Mutational analysis of a nanobody designed against a YcfA family protein

The target is a YcfA family protein from Cyanophyceae.

Target sequence: MPKKIRELKSMLLKAGFTYRPAKGSHTVWIHELLPELPLTIAGKDGDDAKLYLEKEVKQRLKKLEELK

Starting nanobody sequence, numbered sequentially along the chain: EVQLVESGGGLVQPGGSLRLSCAASGFSFDDYQMSWVRQAPGKGLEWVATISAKGRYKDYVDSVQGRFTISRDNAKKSLYLQMNSLRAEDTAVYYCARDVFYDDDDDLYFEKRGQGTLVTVSS

The predicted pose of the binder on its target:
Amino acid sequence: MPKKIRELKSMLLKAGFTYRPAKGSHTVWIHELLPELPLTIAGKDGDDAKLYLEKEVKQRLKKLEELK
Amino acid sequence: EVQLVESGGGLVQPGGSLRLSCAASGFSFDDYQMSWVRQAPGKGLEWVATISAKGRYKDYVDSVQGRFTISRDNAKKSLYLQMNSLRAEDTAVYYCARDVFYDDDDDLYFEKRGQGTLVTVSS
């Protein structure tokens, strides 16, 4: 079952990401330890996330774990 | 209940400085990123700056980059905006907010919890 956009945002928040608003109903997410990897998320919180977005979120969470 | 109370606005000449404060209560302040937004007379809302929950990451709209500094004191449950080199276009009511987003029509929205604080930059 695909994750919802809100679930991915919740995972990013729990991992210490910060976001800012961006036009077009986008948000830009960044973690201070990964300044080179901003992530722009489009779509409503209730929408199903596309596979590429799930992959991008997982990659960032994996990189953060590697920095421990 | 969630409360956010803005203060520190006033009348200032171009090139001047002001420091805005936002006192927070009714929620776990240090778990939330915070933002400043502003509304110039007769204009829509504009996002100004965001600071991460722990204060280590900050981002600003291009027009204030290098002039404004967002900061927070989690022990005092307070958010700050230091505004230097003020210009007439910075004249606005300033609000602090937790969540800020653009809708499909590119209108900025946030849950207004305080009355804001007026900054007037005029000769």

Every binding outcome here is computed from a predicted structure, and neither is measured.

The first design combines R56L and Y102A, and it underperforms the starting nanobody in silico. Originally, binder Arg56 in CDR2 forms a salt bridge with target Glu32, while Tyr102 in CDR3 lies against target Pro21, Ala22 and Lys23. The mutant cannot be placed reliably on the target. Losing either the charge or the ring could be responsible, and the starting sequence remains the template for further mutation.

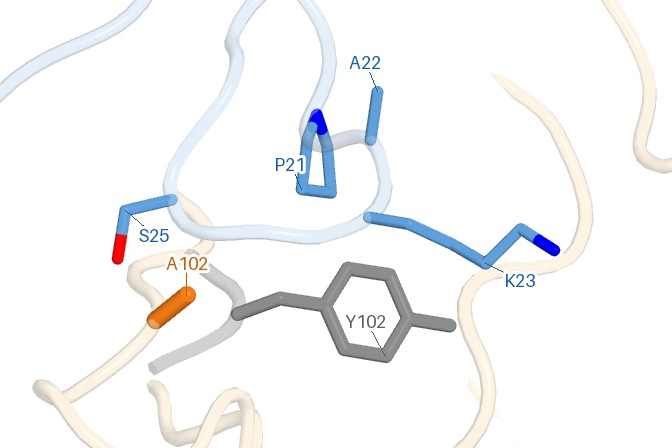
Y102A beside target Pro21, Ala22, Lys23 and Ser25, with the old side chain in gray, the new one in orange and target residues in blue. Here and below, any dashes link polar atoms that lie close in one sampled model; the discussion ignores those that don't recur across predictions.

Pairing Y57I with D107E is predicted to diminish binding. In the template, Tyr57 of CDR2 rests on target Thr18 and Ile30, whereas Asp107 of CDR3 has no consistent partner. The model gives no dependable arrangement for the new complex, so the contacts cannot explain the decline.

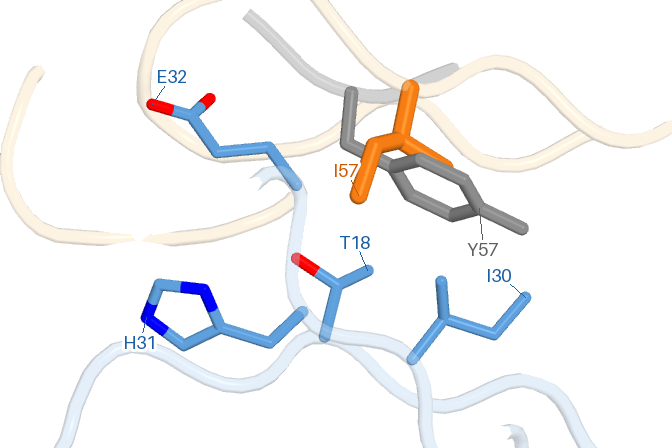
Y57I with target Thr18, Ile30, His31 and Glu32.

Q33L and D59I together are predicted to destabilize the complex severely. Binder Gln33 in CDR1 sits against target Thr18 and Tyr19 and hydrogen bonds to the Tyr19 backbone, and Asp59 in CDR2 pairs with the charge of target Arg20. Hydrocarbon side chains can make neither polar interaction, which may be why no clear binding mode emerges.

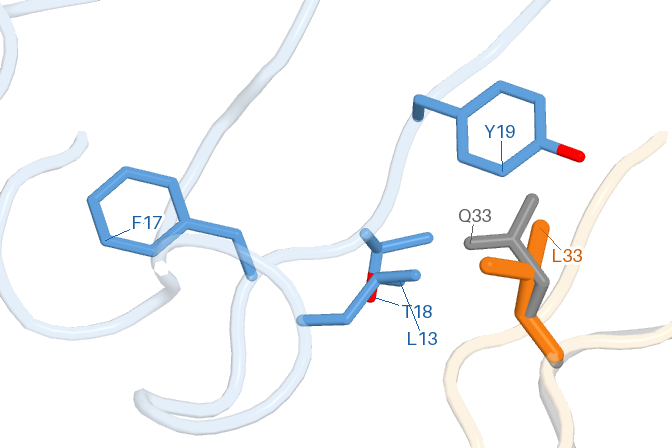
Q33L laid onto the template's pose, near target Phe17, Thr18 and Tyr19.

The design carrying S28T and D99N underperforms by a wide margin in silico. Binder Ser28 in CDR1 makes no regular contact, while Asp99 in CDR3 hydrogen bonds to target Tyr19. A neutral amide might be a poorer partner for that tyrosine, but the mutant's placement is uncertain and the cause is unresolved.

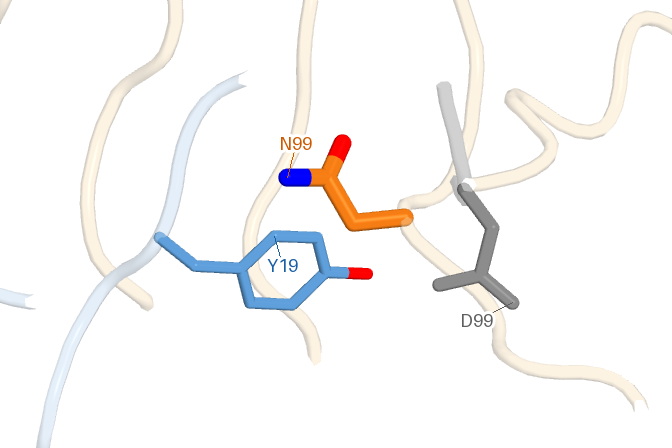
D99N next to target Tyr19.

Introducing Y57I, V100L and Y102F is predicted to boost binding, and this design becomes the template. Binder Ile57 keeps the contact with target Ile30 and exchanges Thr18 for Glu32. In CDR3, Leu100 covers target Pro21 as valine did and adds a backbone hydrogen bond to Tyr19, while Phe102 stays on Pro21 but touches Ser25 in place of Ala22 and Lys23.

The loop's polar contacts also shift. Binder Asp106 now leans on and hydrogen bonds to target Ser25, and it takes over the salt bridge to target Lys44 from binder Asp104. The hydrogen bonds from binder Asp99 to Tyr19 and from the Asp103 backbone to Ser25 disappear. The gain may reflect a better seating of CDR3 as a whole.

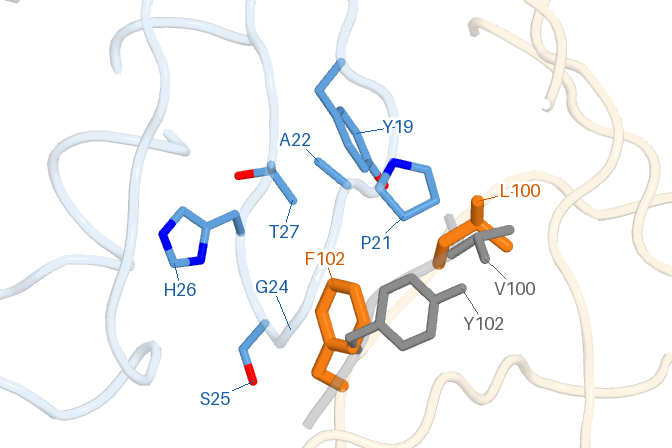
Y102F and V100L, with the old binder laid onto the new pose, near target Tyr19, Pro21, Ala22 and Ser25.

With D99G and D107E, the next design outperforms the template in silico and replaces it. Binder Asp99 by now only grazes target Tyr19, as does glycine, and residue 107 has no lasting contact in either form. The one addition is between binder Ile57 and target His31. Glycine may relieve the loop of a charge that has lost its partner, though the two mutations are not separated.

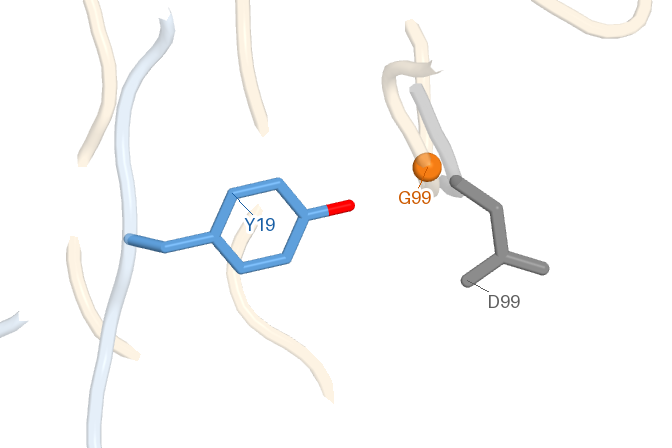
D99G next to target Tyr19.

S52A with L100Y is predicted to diminish binding sharply. In CDR2, Ala52 touches target Thr18 just as serine does. Binder Tyr100 reaches further than leucine, spanning target Tyr19, Arg20 and Pro21 and hydrogen bonding to their strand's backbone. However, the binder loses the Asp104 backbone bond to target Lys44, along with the packing of Asp106 on Ser25 and of Leu108 on Pro21. The larger ring plausibly gains its contacts at the expense of the rest of CDR3.

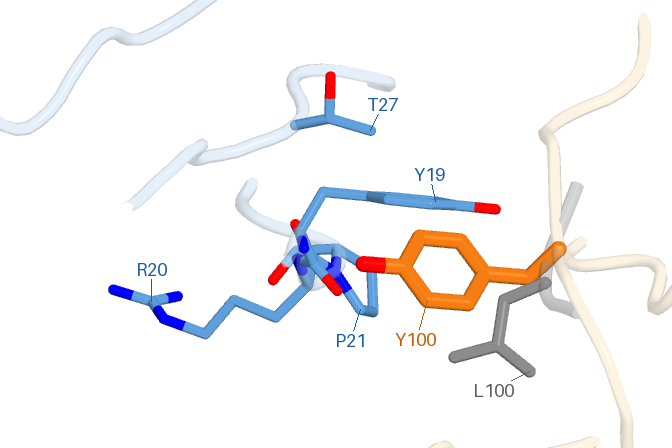
L100Y among target Tyr19, Arg20, Pro21 and Thr27.

The reversions I57Y and L100V leave predicted binding essentially unchanged, and the template is retained. Binder Tyr57 returns to target Thr18 and Ile30, giving up His31 and Glu32, while Val100 preserves both the Pro21 contact and the backbone bond to Tyr19. Either pair thus seems acceptable, which points to Y102F as the likeliest source of the triple mutant's gain, although the background has since changed.

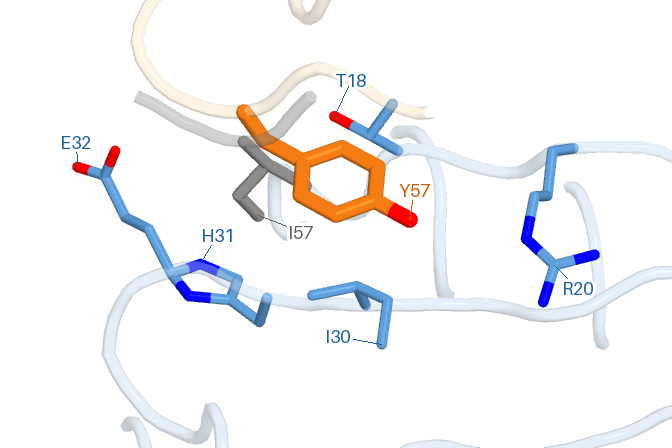
I57Y with target Thr18, Ile30, His31 and Glu32.

A large destabilization of the complex is predicted for T50E with L100K. Binder Thr50 in CDR2 only brushes target Thr18, Tyr19 and Arg20, and Leu100 provides a nonpolar surface for Pro21. The mutant finds no convincing position. Both mutations put long, charged side chains close to the target strand, where shedding their water would probably be costly.

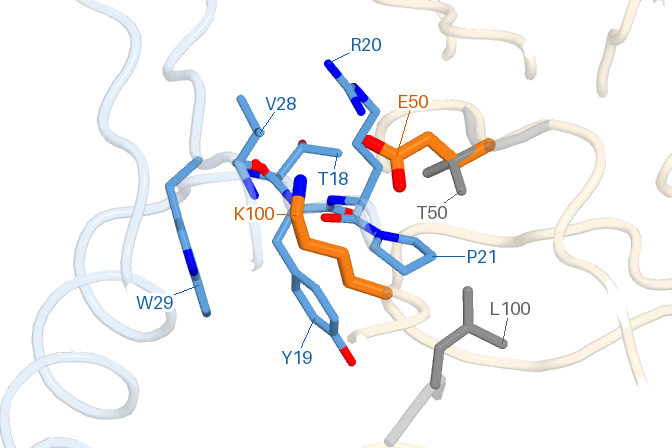
T50E and L100K laid onto the template's pose, near target Thr18, Tyr19, Arg20 and Pro21.

The design with F101L and D106G greatly underperforms in silico. Binder Gly106 keeps a backbone hydrogen bond to target Ser25 but lacks the aspartate's packing there and its salt bridge to Lys44. Residue 101 in CDR3 has no stable target contact before or after. Elsewhere, binder Phe102 moves from target Ser25 to Thr27 and Leu100 gains packing on Tyr19, while Leu108 leaves Pro21 and Ile57 leaves His31. Either a lost anchor or altered support within the loop could underlie this.

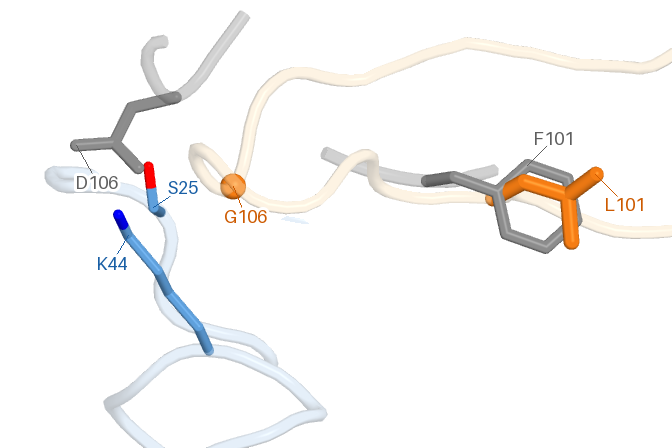
D106G and F101L with target Ser25 and Lys44.

Combining T50S, F102P and D106S is expected to diminish binding markedly. Binder Thr50 is marginal to the interface, but Phe102 covers target Pro21 and Ser25, and Asp106 holds Ser25 and Lys44. No trustworthy complex is obtained. Proline removes the aromatic ring and restricts the backbone, while serine at 106 removes the charge, so CDR3 may lose both its shape and its attachments.

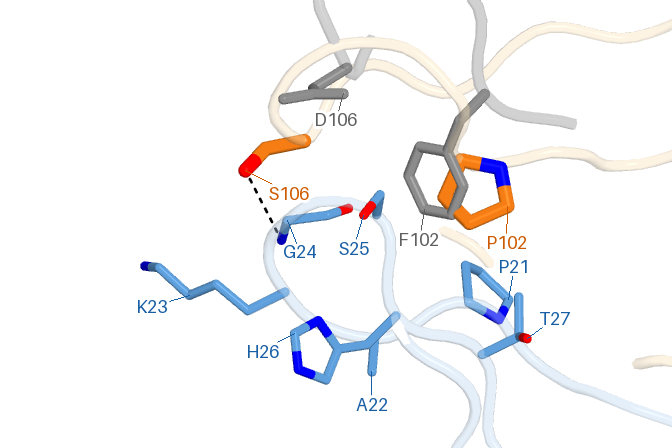
F102P and D106S beside the target segment from Pro21 to Thr27.

D59W and D106Y make little difference in silico, so the template stands. Binder Trp59 trades the salt bridge with target Arg20 for broad packing across Thr18, Tyr19, Arg20 and Ile30. Binder Tyr106 likewise lies against target Ser25 and Lys44 without the former polar bonds. Binder Phe102 also gains target Thr27, and Ile57 loses His31. Aromatic surface, which suits the long side chains of arginine and lysine, appears to compensate for the missing charge pairs.

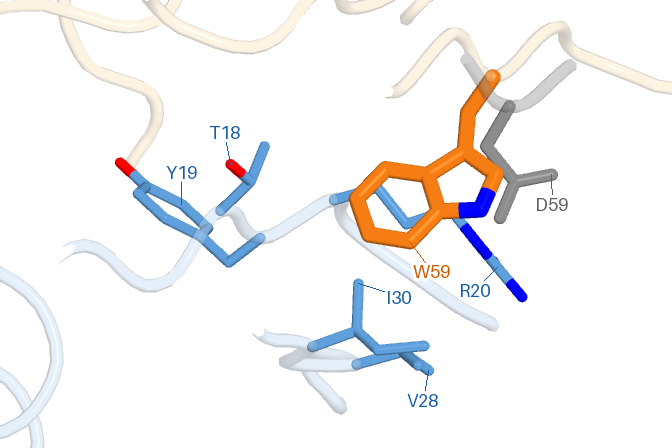
D59W with target Thr18, Tyr19, Arg20 and Ile30.

I57L together with L108K is predicted to destabilize the complex substantially. Binder Leu57 keeps target Ile30 and Glu32 but not His31. In CDR3, Lys108 abandons the contact that leucine makes with target Pro21, and the binder also loses the Asp104 backbone bond to Lys44 and the hold of Asp106 on Ser25. This pattern suggests that a nonpolar residue at 108 helps seat the loop, although I57L may contribute.

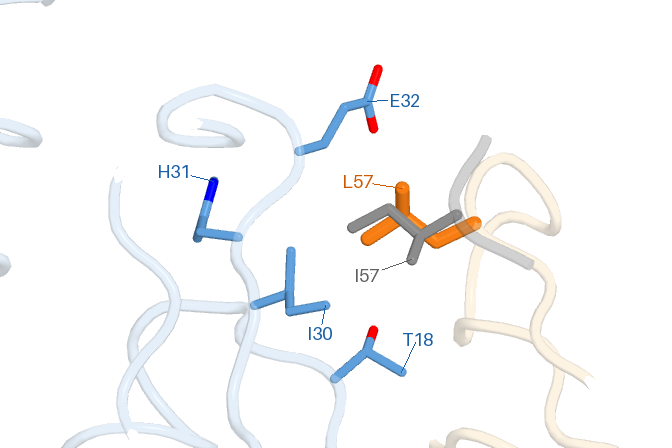
I57L with target Thr18, Ile30, His31 and Glu32.

When R56Y is paired with L100N, the design underperforms heavily in silico. Tyrosine cannot reproduce the salt bridge from binder Arg56 to target Glu32, and asparagine offers a polar amide where Leu100 meets the hydrocarbon ring of target Pro21. The modelled orientation is unreliable, so either explanation remains possible.

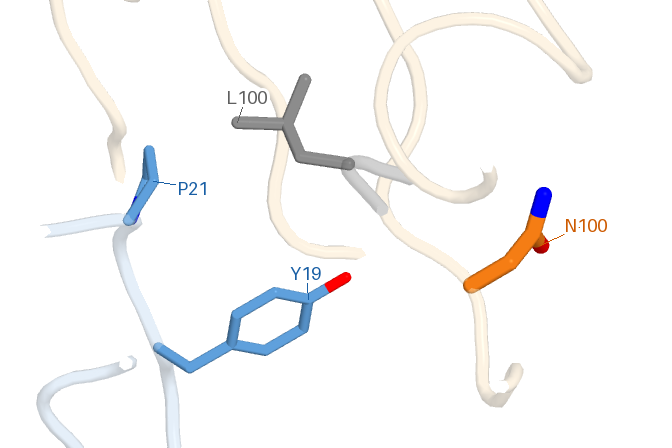
L100N laid onto the template's pose, beside target Tyr19 and Pro21.

Predicted binding is greatly diminished by Q33L with I57K. Leucine lacks the amide of binder Gln33, which hydrogen bonds to the backbone of target Tyr19. Lysine replaces the branched side chain that fits against target Ile30, His31 and Glu32, and despite that nearby acid, no well-defined complex results. Both designs containing Q33L fare very poorly, which implicates the glutamine without isolating it.

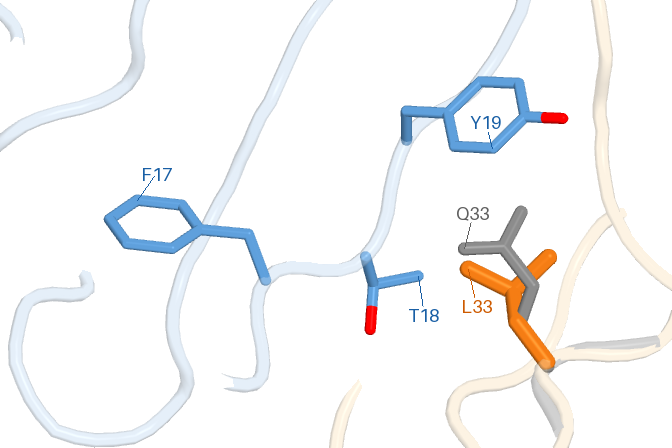
Q33L laid onto the template's pose, beside target Phe17, Thr18 and Tyr19.

F101L and F102Y are predicted to destabilize the complex strongly. Binder Tyr102 retains the contacts with target Pro21 and Ser25 and adds a hydrogen bond to the Ala22 backbone, while residue 101 still has no regular partner. Only the backbone bond from binder Asp104 to target Lys44 is lost, which hardly explains so large an effect. Since both designs with F101L fall far behind, Phe101 may support the loop from within.

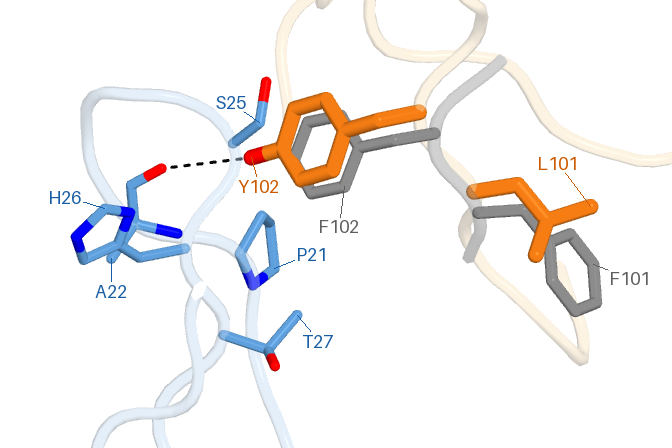
F102Y and F101L near target Pro21, Ala22, Ser25 and Thr27.

The design bearing K58T and F110A outperforms the template in silico and is carried forward. Neither binder position, 58 in CDR2 or 110 in CDR3, engages the target consistently before or after mutation. An indirect effect on loop conformation is conceivable, but the contacts do not account for the improvement.

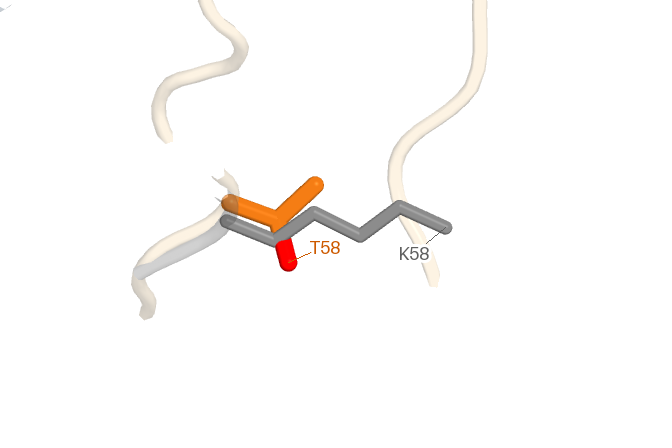
K58T, with no target residue close enough to be drawn.

This last design is the best overall. It carries Y57I, K58T, D99G, V100L, Y102F, D107E and F110A, far outperforms the starting nanobody in silico, and has a confidently modelled interface.

Final sequence: EVQLVESGGGLVQPGGSLRLSCAASGFSFDDYQMSWVRQAPGKGLEWVATISAKGRITDYVDSVQGRFTISRDNAKKSLYLQMNSLRAEDTAVYYCARGLFFDDDDELYAEKRGQGTLVTVSS

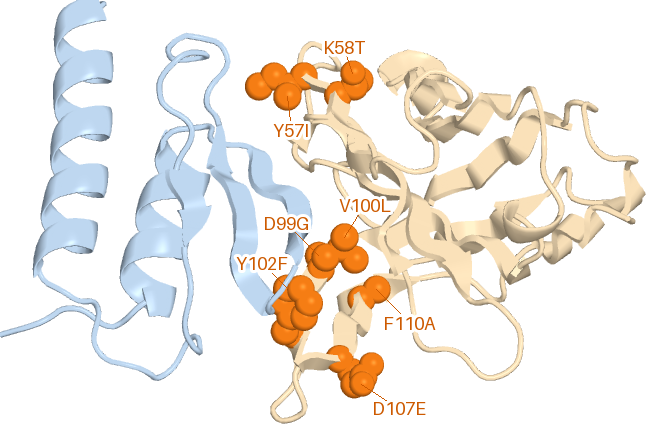
The whole final complex, with the target in pale blue, the binder in pale orange and the side chains that differ from the start as orange spheres.

The predictions favor a binder that covers the target strand from Thr18 to Pro21 and holds the regions on either side. Along the strand, they favor glutamine at binder position 33 for the backbone of target Tyr19, with Ser52 against Thr18 and framework Trp47, never varied, against Arg20 and Pro21. Target Pro21 is best served by a nonpolar cluster from the binder: leucine or valine at 100, phenylalanine at 102 and leucine at 108. On one flank, binder Arg56 pairs with target Glu32, and isoleucine or tyrosine at 57 covers Ile30. On the other, binder Asp106 engages target Ser25 and Lys44, helped by backbone bonds from Asp103 and Asp104 to that lysine. The binder's aspartates at 59 and 106 complement target Arg20 and Lys44, though tryptophan and tyrosine introduced together do about as well.

Because mutations always come in groups, the cautions are inferences. The predictions disfavor polar, charged or bulky aromatic residues at binder position 100, leucine at 33, lysine at 108, small residues at 102 or 106, and leucine in place of Phe101. They favor keeping the whole of CDR3 seated over adding contacts at any one of its residues.